Replacements in a nanobody against aspartate 1-decarboxylase

The target is aspartate 1-decarboxylase from Bacteria candidate phyla: MQKIILNSKIHRMLVTNKNINYEGSIEIDKEILDLSNIHEGEMVQVVNLNTGERFETYTIAGKPGSRVCALNGGAARKGEIGDLLLIMSYCIIDLDKIETHKPTILIMGEGNEVKAKK

The starting nanobody, numbered sequentially along its chain like the target: QVQLVESGGGLVQAGGSLRLSCAASGSIFGIEAMGWYRQAPGKERELVAAIFSGGRTYYADSVKGRFTISRDNAKNTVYLQMNSLKPEDTAVYYCNFKALRRVGGSERPVDYWGKGTPVTVSS

Backbone model:
Amino acid sequence: MQKIILNSKIHRMLVTNKNINYEGSIEIDKEILDLSNIHEGEMVQVVNLNTGERFETYTIAGKPGSRVCALNGGAARKGEIGDLLLIMSYCIIDLDKIETHKPTILIMGEGNEVKAKK
Amino acid sequence: QVQLVESGGGLVQAGGSLRLSCAASGSIFGIEAMGWYRQAPGKERELVAAIFSGGRTYYADSVKGRFTISRDNAKNTVYLQMNSLKPEDTAVYYCNFKALRRVGGSERPVDYWGKGTPVTVSS
């Protein structure tokens, strides 16, 4: 038996950019993706903490060190510059692995500085 | 209770300039961004410019090179200098502070909005 379980969570990611003319995605600084154990192209669930909007999209890697979080295409209608996001990825694991599974949790600080990794 | 008060709007001829100000009447915790939105009749509200707590700025393509956002952190005030104004800039302009509120030991995002200041650019 397999379960869908939290793989990674980025808490309080600040929206820095919007690009309505790009294909729908969320663009995230490559260094932040690496620290959060989220890979480019991975499906994520996004919650806009300012508005309560929820949506799914895929990630694309932004310039490393840029601290970018861009809402592209249709995702641009789900938030505004300066909104804070919760970004979650999920994985499928065997039931007998659940007790040893530990999701990656990244807590963002001012300007998308990484404040903590758990 | 926090209130945002805009000023500096009005009627101006095309090619002219206006400077908008927005000040908070109270303490605001955890400001992440301050910005200006505008809404013309029959249109959706759109972001014009934003300034982040670290000083980075963002501008909509339609205003780049003409508008400048700035702030005075000591006064919790944000400004929008609008130059080379066009009739298409006619709208009600709203300021917005994106900040945090402490609720039961946690911090949650909160938006503060001004009531808006009308700007009319005549041809």

All structures and binding effects here are computed predictions, not measurements.

Trial 1. F52H/K98R alters the starting design, which serves as the current lead. Binder F52, in CDR2, rests against target L14, T16 and I81, while K98, in CDR3, touches target I81 and G82 and forms a salt bridge with D83. The variant ranks far worse and has no reliable docking position. Histidine may be too polar for its patch, or arginine too bulky, but their effects cannot be separated.

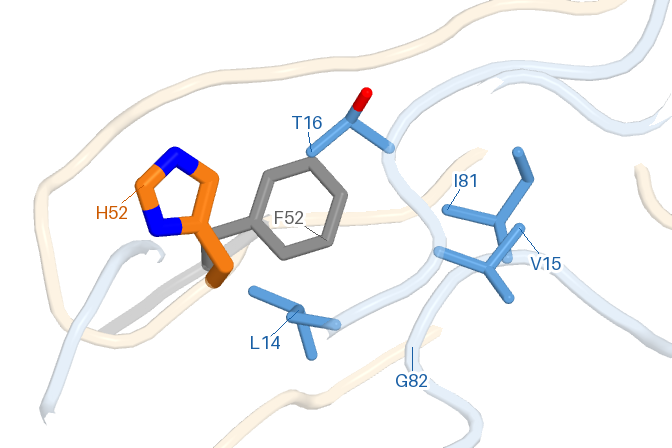
F52H on the earlier pose near target L14, T16 and I81, with the old side chain gray, the new one orange and target residues blue. Here and below, any dashes link polar atoms that lie close in one sampled model; the text counts only contacts that most of the models share.

Trial 2. R56E/K98R reverses the charge of a CDR2 residue that grazes target T16 and S66, and again replaces the lysine paired with target D83. The calculation strongly disfavors the pair and cannot place the nanobody with confidence. Sharing K98R with trial 1 makes that replacement a suspect, though it is never tested alone.

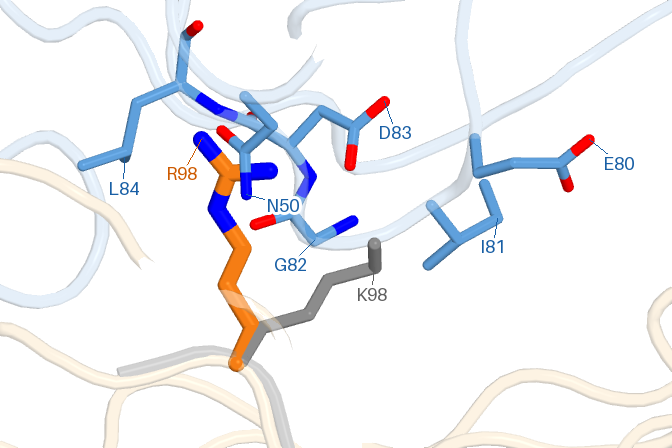
K98R laid onto the earlier pose, near target I81, G82 and D83.

Trial 3. E32S/D111L removes two binder acids. E32, in CDR1, forms a salt bridge with target R12, and D111, in CDR3, hydrogen-bonds to target N50 while lying near the like-charged D83. By the model, this variant is much less likely to bind. No dependable pose emerges, and the loss of either polar contact could be responsible.

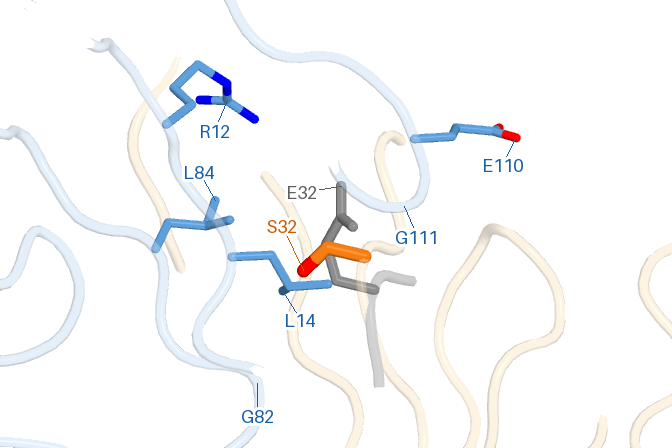
E32S with target R12, L14 and L84.

Trial 4. L100W enlarges a CDR3 leucine that leans on target R12. The replacement is predicted to be very harmful, leaving the binding arrangement uncertain. Tryptophan can stack against arginine, but its broad, rigid ring may not fit the space that leucine fills.

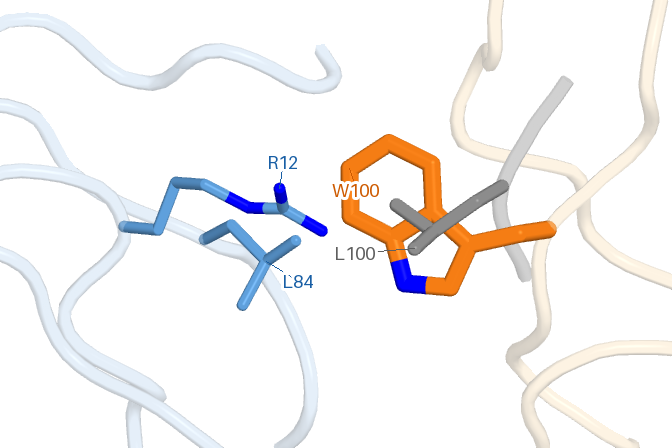
L100W beside target R12 and L84.

Trial 5. G30N adds a side chain at a CDR1 position that has no consistent contact with the target. It ranks far worse, with no trustworthy pose. The contacts do not explain this, although losing glycine's flexibility might alter the loop.

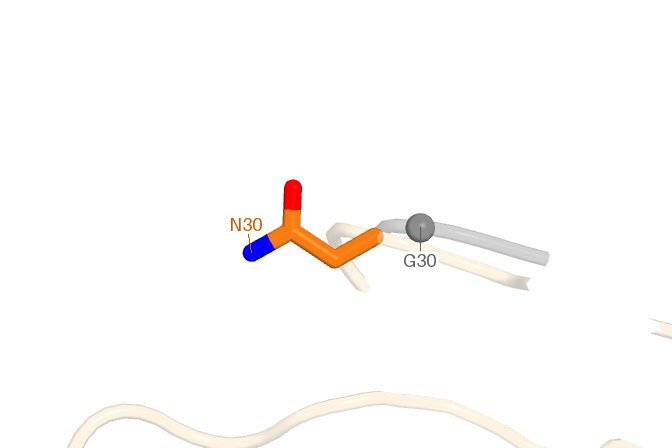
G30N, with no target residue close enough to be drawn.

Trial 6. S53T/E107Q changes the CDR2 serine that hydrogen-bonds to target E110 and the CDR3 glutamate that forms a salt bridge with target R12. Together they are predicted to weaken binding greatly, and the model settles on no clear complex. Threonine's extra methyl group could crowd its site, while glutamine gives up the charge that complements R12. Either might account for the result.

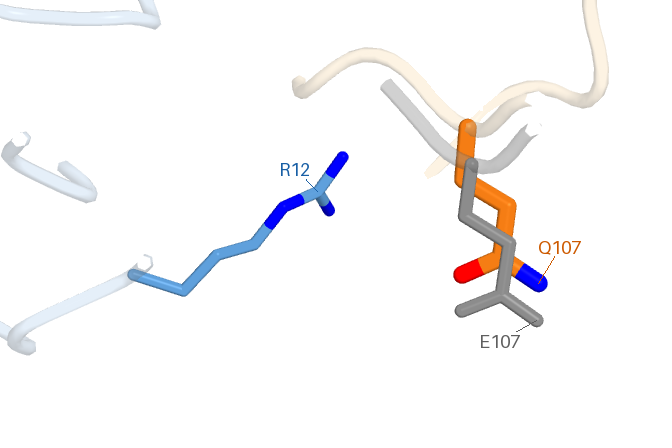
E107Q next to target R12.

Trial 7. D111L is now made alone, replacing the binder aspartate that hydrogen-bonds to target N50 and sits near D83. It is strongly disfavored by the calculation, and again the docking is unreliable. This replacement could therefore explain trial 3 without E32S. A hydrocarbon side chain probably suits these polar surroundings poorly, even though it removes a possible repulsion.

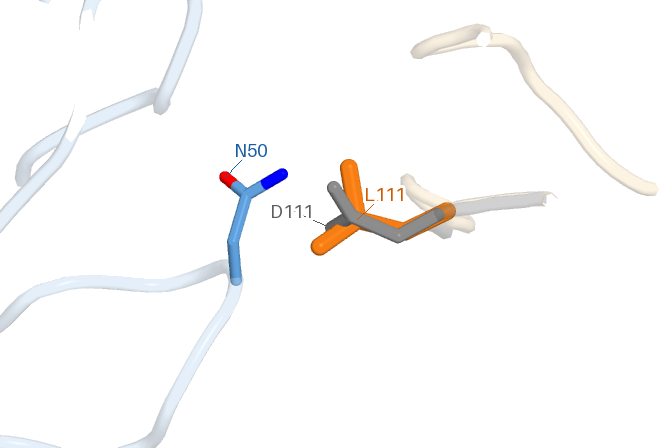
D111L laid onto the earlier pose, near target N50.

Trial 8. R56L/D111R replaces the binder arginine that brushes target T16 and S66, along with the aspartate near target N50 and D83. The pair is predicted to strengthen binding and becomes the current lead. L56 lies against target R67, while R111 touches target E80, hydrogen-bonds to the I81 backbone and forms a salt bridge with D83.

The nanobody also shifts. Framework Y37 gains a hydrogen bond to target E80 and framework L47 reaches target N17 and K18, while binder Y58 leaves target I81 and binder P109 leaves target L49 and N50. The new charge pairing is an appealing explanation, but this trial cannot assign the gain to either replacement.

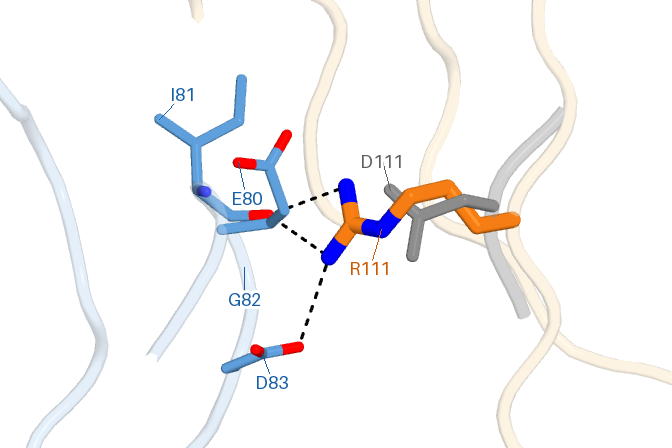
D111R with target E80, I81 and D83, the old binder laid onto the new pose.

Trial 9. E32F puts an aromatic ring in place of the CDR1 glutamate, which in the current lead touches target L14. The variant ranks worse and is set aside. F32 contacts target L14 and L84, and the nanobody moves so that its S53 meets target E110 and G111 and its Y58 regains target I81. However, framework E44 loses its salt bridge to target R77, and binder L47 leaves target N17 and K18. Those losses may outweigh the new hydrophobic contact.

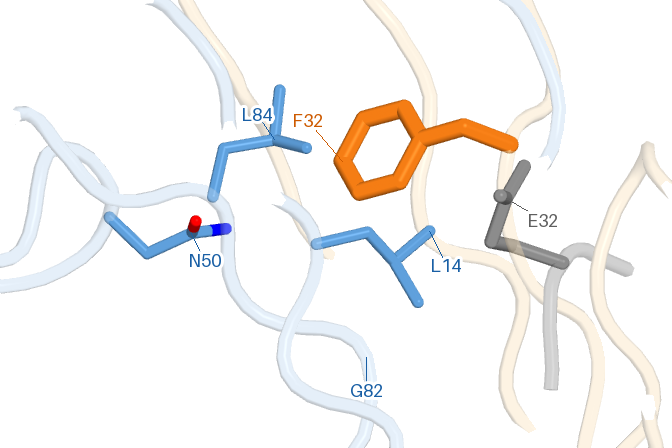
E32F with target L14, G82 and L84.

Trial 10. A33L/L56F enlarges two binder residues: A33 in CDR1, which touches target I81, and L56, which rests against target R67. The model finds this variant far less likely to bind and offers no credible pose. Crowding at either site is plausible, particularly where a residue as small as alanine already reaches the target.

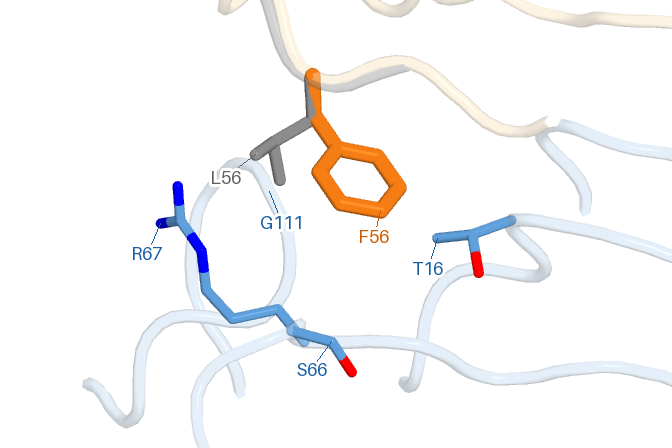
L56F laid onto the earlier pose, near target T16, S66 and R67.

Trial 11. G30N returns, now in the current lead, where the binder glycine again makes no lasting target contact. This time it is predicted to be harmless, though it brings no gain and is not kept. The asparagine also stays clear of the target. Comparison with trial 5 shows that the same replacement can fare very differently in another background.

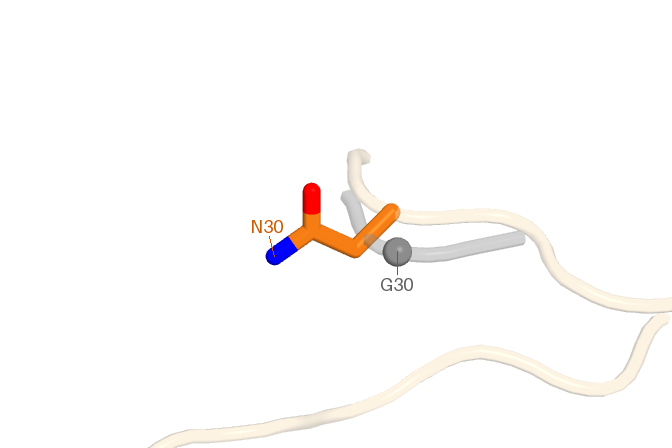
G30N, without any target residue near enough to show.

Trial 12. E32F/F52L changes the binder glutamate beside target L14 and the phenylalanine against target L14, T16 and I81. The calculation favors the combination, which becomes the current lead. L52 keeps the old ring's partners, and F32 settles against target G82 and L84. As the nanobody repositions, its A33 meets target G82, and its S53 touches target E110 and forms a backbone hydrogen bond with G111. The framework contacts lost in trial 9 are lost here too.

Since E32F alone ranks worse, F52L makes the difference in this background, perhaps because a smaller hydrophobic residue lets the neighboring ring seat better. What F52L would do alone is unknown.

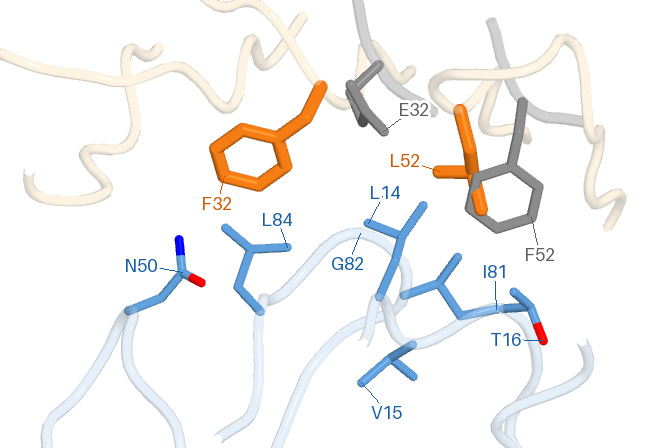
F52L and E32F with target L14, T16, I81, G82 and L84.

Trial 13. A50L/L52T alters two CDR2 residues: A50, which only just reaches target I81, and L52, which covers target L14, T16 and I81. The pair is predicted to be highly harmful, and no convincing complex forms in the model. Leucine may overfill position 50, or the shorter, more polar threonine may cover the hydrophobic patch poorly.

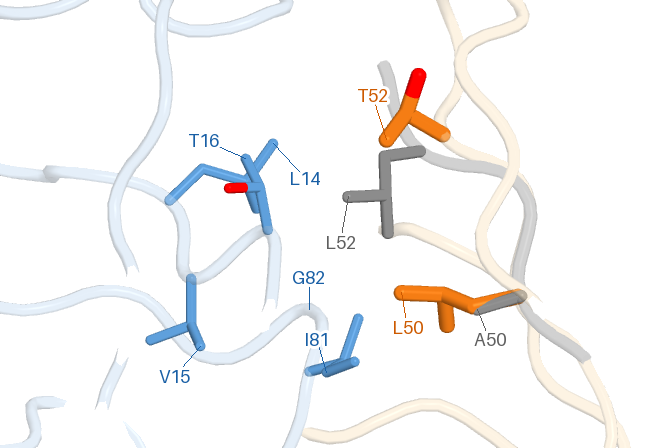
L52T and A50L laid onto the earlier pose, near target L14, T16 and I81.

Trial 14. F32Y adds a hydroxyl to the binder ring lying against target G82 and L84. It ranks about the same, so the current lead stays. Y32 touches target L14 and L84 and hydrogen-bonds to N50. Elsewhere, binder K98 trades packing against target D83 for a salt bridge with it, and binder R111 loses its salt bridge to target E80. These changes may roughly cancel.

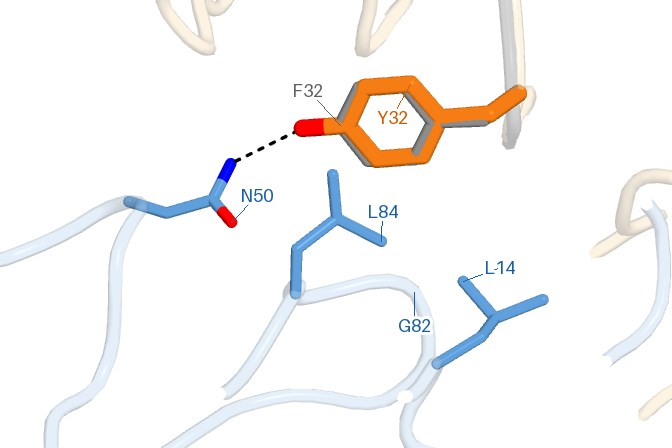
F32Y with target L14, N50 and L84.

Trial 15. L56R restores the original CDR2 arginine where leucine now only skims target T16. Binding is predicted to weaken sharply. R56 lies at a different patch, forming a salt bridge with target E40 but pressing against the like-charged target K30. Binder A33, K98 and E107 lose contacts with target G82, D83 and R12, respectively. Leucine may matter less for its own contacts than for avoiding a charge that pulls the interface out of place.

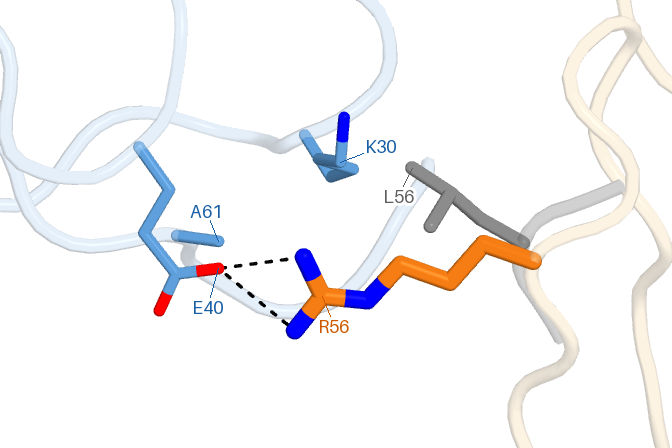
L56R with target K30, E40 and A61, the old binder laid onto the new pose.

Trial 16. F32R swaps the CDR1 ring against target G82 and L84 for a long, positive side chain. By the model, binding is about as likely as before, and F32 is retained. R32 contacts target L84 and E110 but approaches the like-charged R12. Binder L56, K98 and R111 gain contacts with target T16, I81 and E80, respectively, while binder A33 leaves target G82. Phenylalanine, tyrosine and arginine all reach target L84, suggesting that reach matters more here than aromaticity.

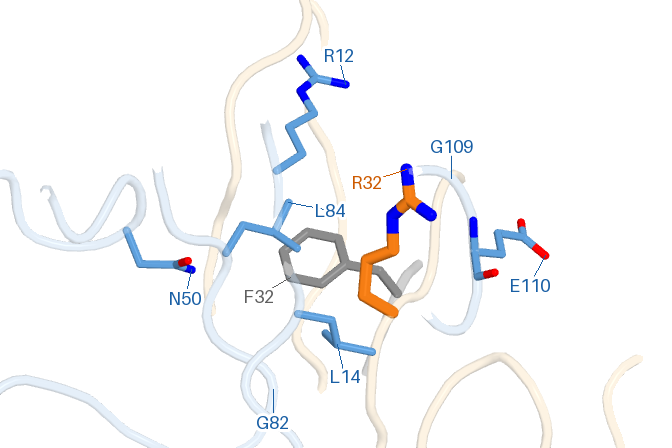
F32R with target R12, L84 and E110.

Trial 17. R111D returns the CDR3 arginine, which forms salt bridges with target E80 and D83, to aspartate. The replacement is predicted to be helpful and is kept. D111 sits near the like-charged target D83, so its own contacts do not explain the gain. Binder K98, however, forms a salt bridge with target D83, giving up its bonds to E80 and the I81 backbone. Removing a competing positive charge may free the lysine to take this partner. The result also hints that R56L drove the gain in trial 8, although the background has since changed.

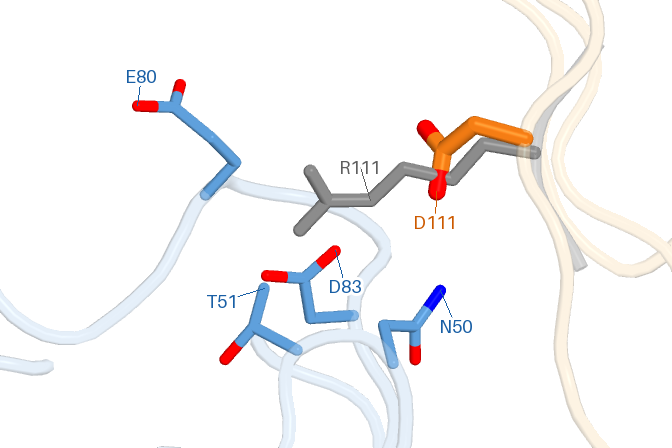
R111D with target N50, E80 and D83.

This last variant is the best overall. It carries E32F/F52L/R56L, ranks far better than the start and has a confidently predicted interface.

Its sequence is: QVQLVESGGGLVQAGGSLRLSCAASGSIFGIFAMGWYRQAPGKERELVAAILSGGLTYYADSVKGRFTISRDNAKNTVYLQMNSLKPEDTAVYYCNFKALRRVGGSERPVDYWGKGTPVTVSS

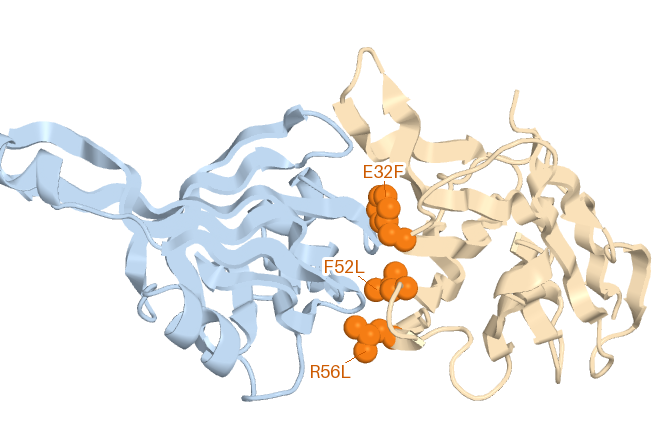
The final complex, with the target pale blue, the binder pale orange and the side chains that differ from the start as orange spheres.

For this target, the predictions favor a hydrophobic center bordered by charge pairs. Binder L52 covers target L14, T16 and I81, with binder L47 and Y58 also against I81. Position 32 reaches target L84 about equally well with phenylalanine, tyrosine or arginine, though phenylalanine is favored over the original glutamate only when accompanied by F52L. In CDR2, S53 hydrogen-bonds to the backbone of target G111, and leucine is strongly preferred to arginine at 56.

In CDR3, the favored arrangement pairs K98 with target D83, sets L100 and E107 against target R12, and rests P109 on target L49 and N50. Binder position 111 appears to want a polar side chain, with aspartate preferred to arginine in the final background.

The predictions argue against tryptophan at binder position 100, leucine at 111 and arginine at 56. More tentatively, since these were tested only in pairs, they discourage enlarging binder A33, A50, S53 or K98, making position 52 polar, or neutralizing E107.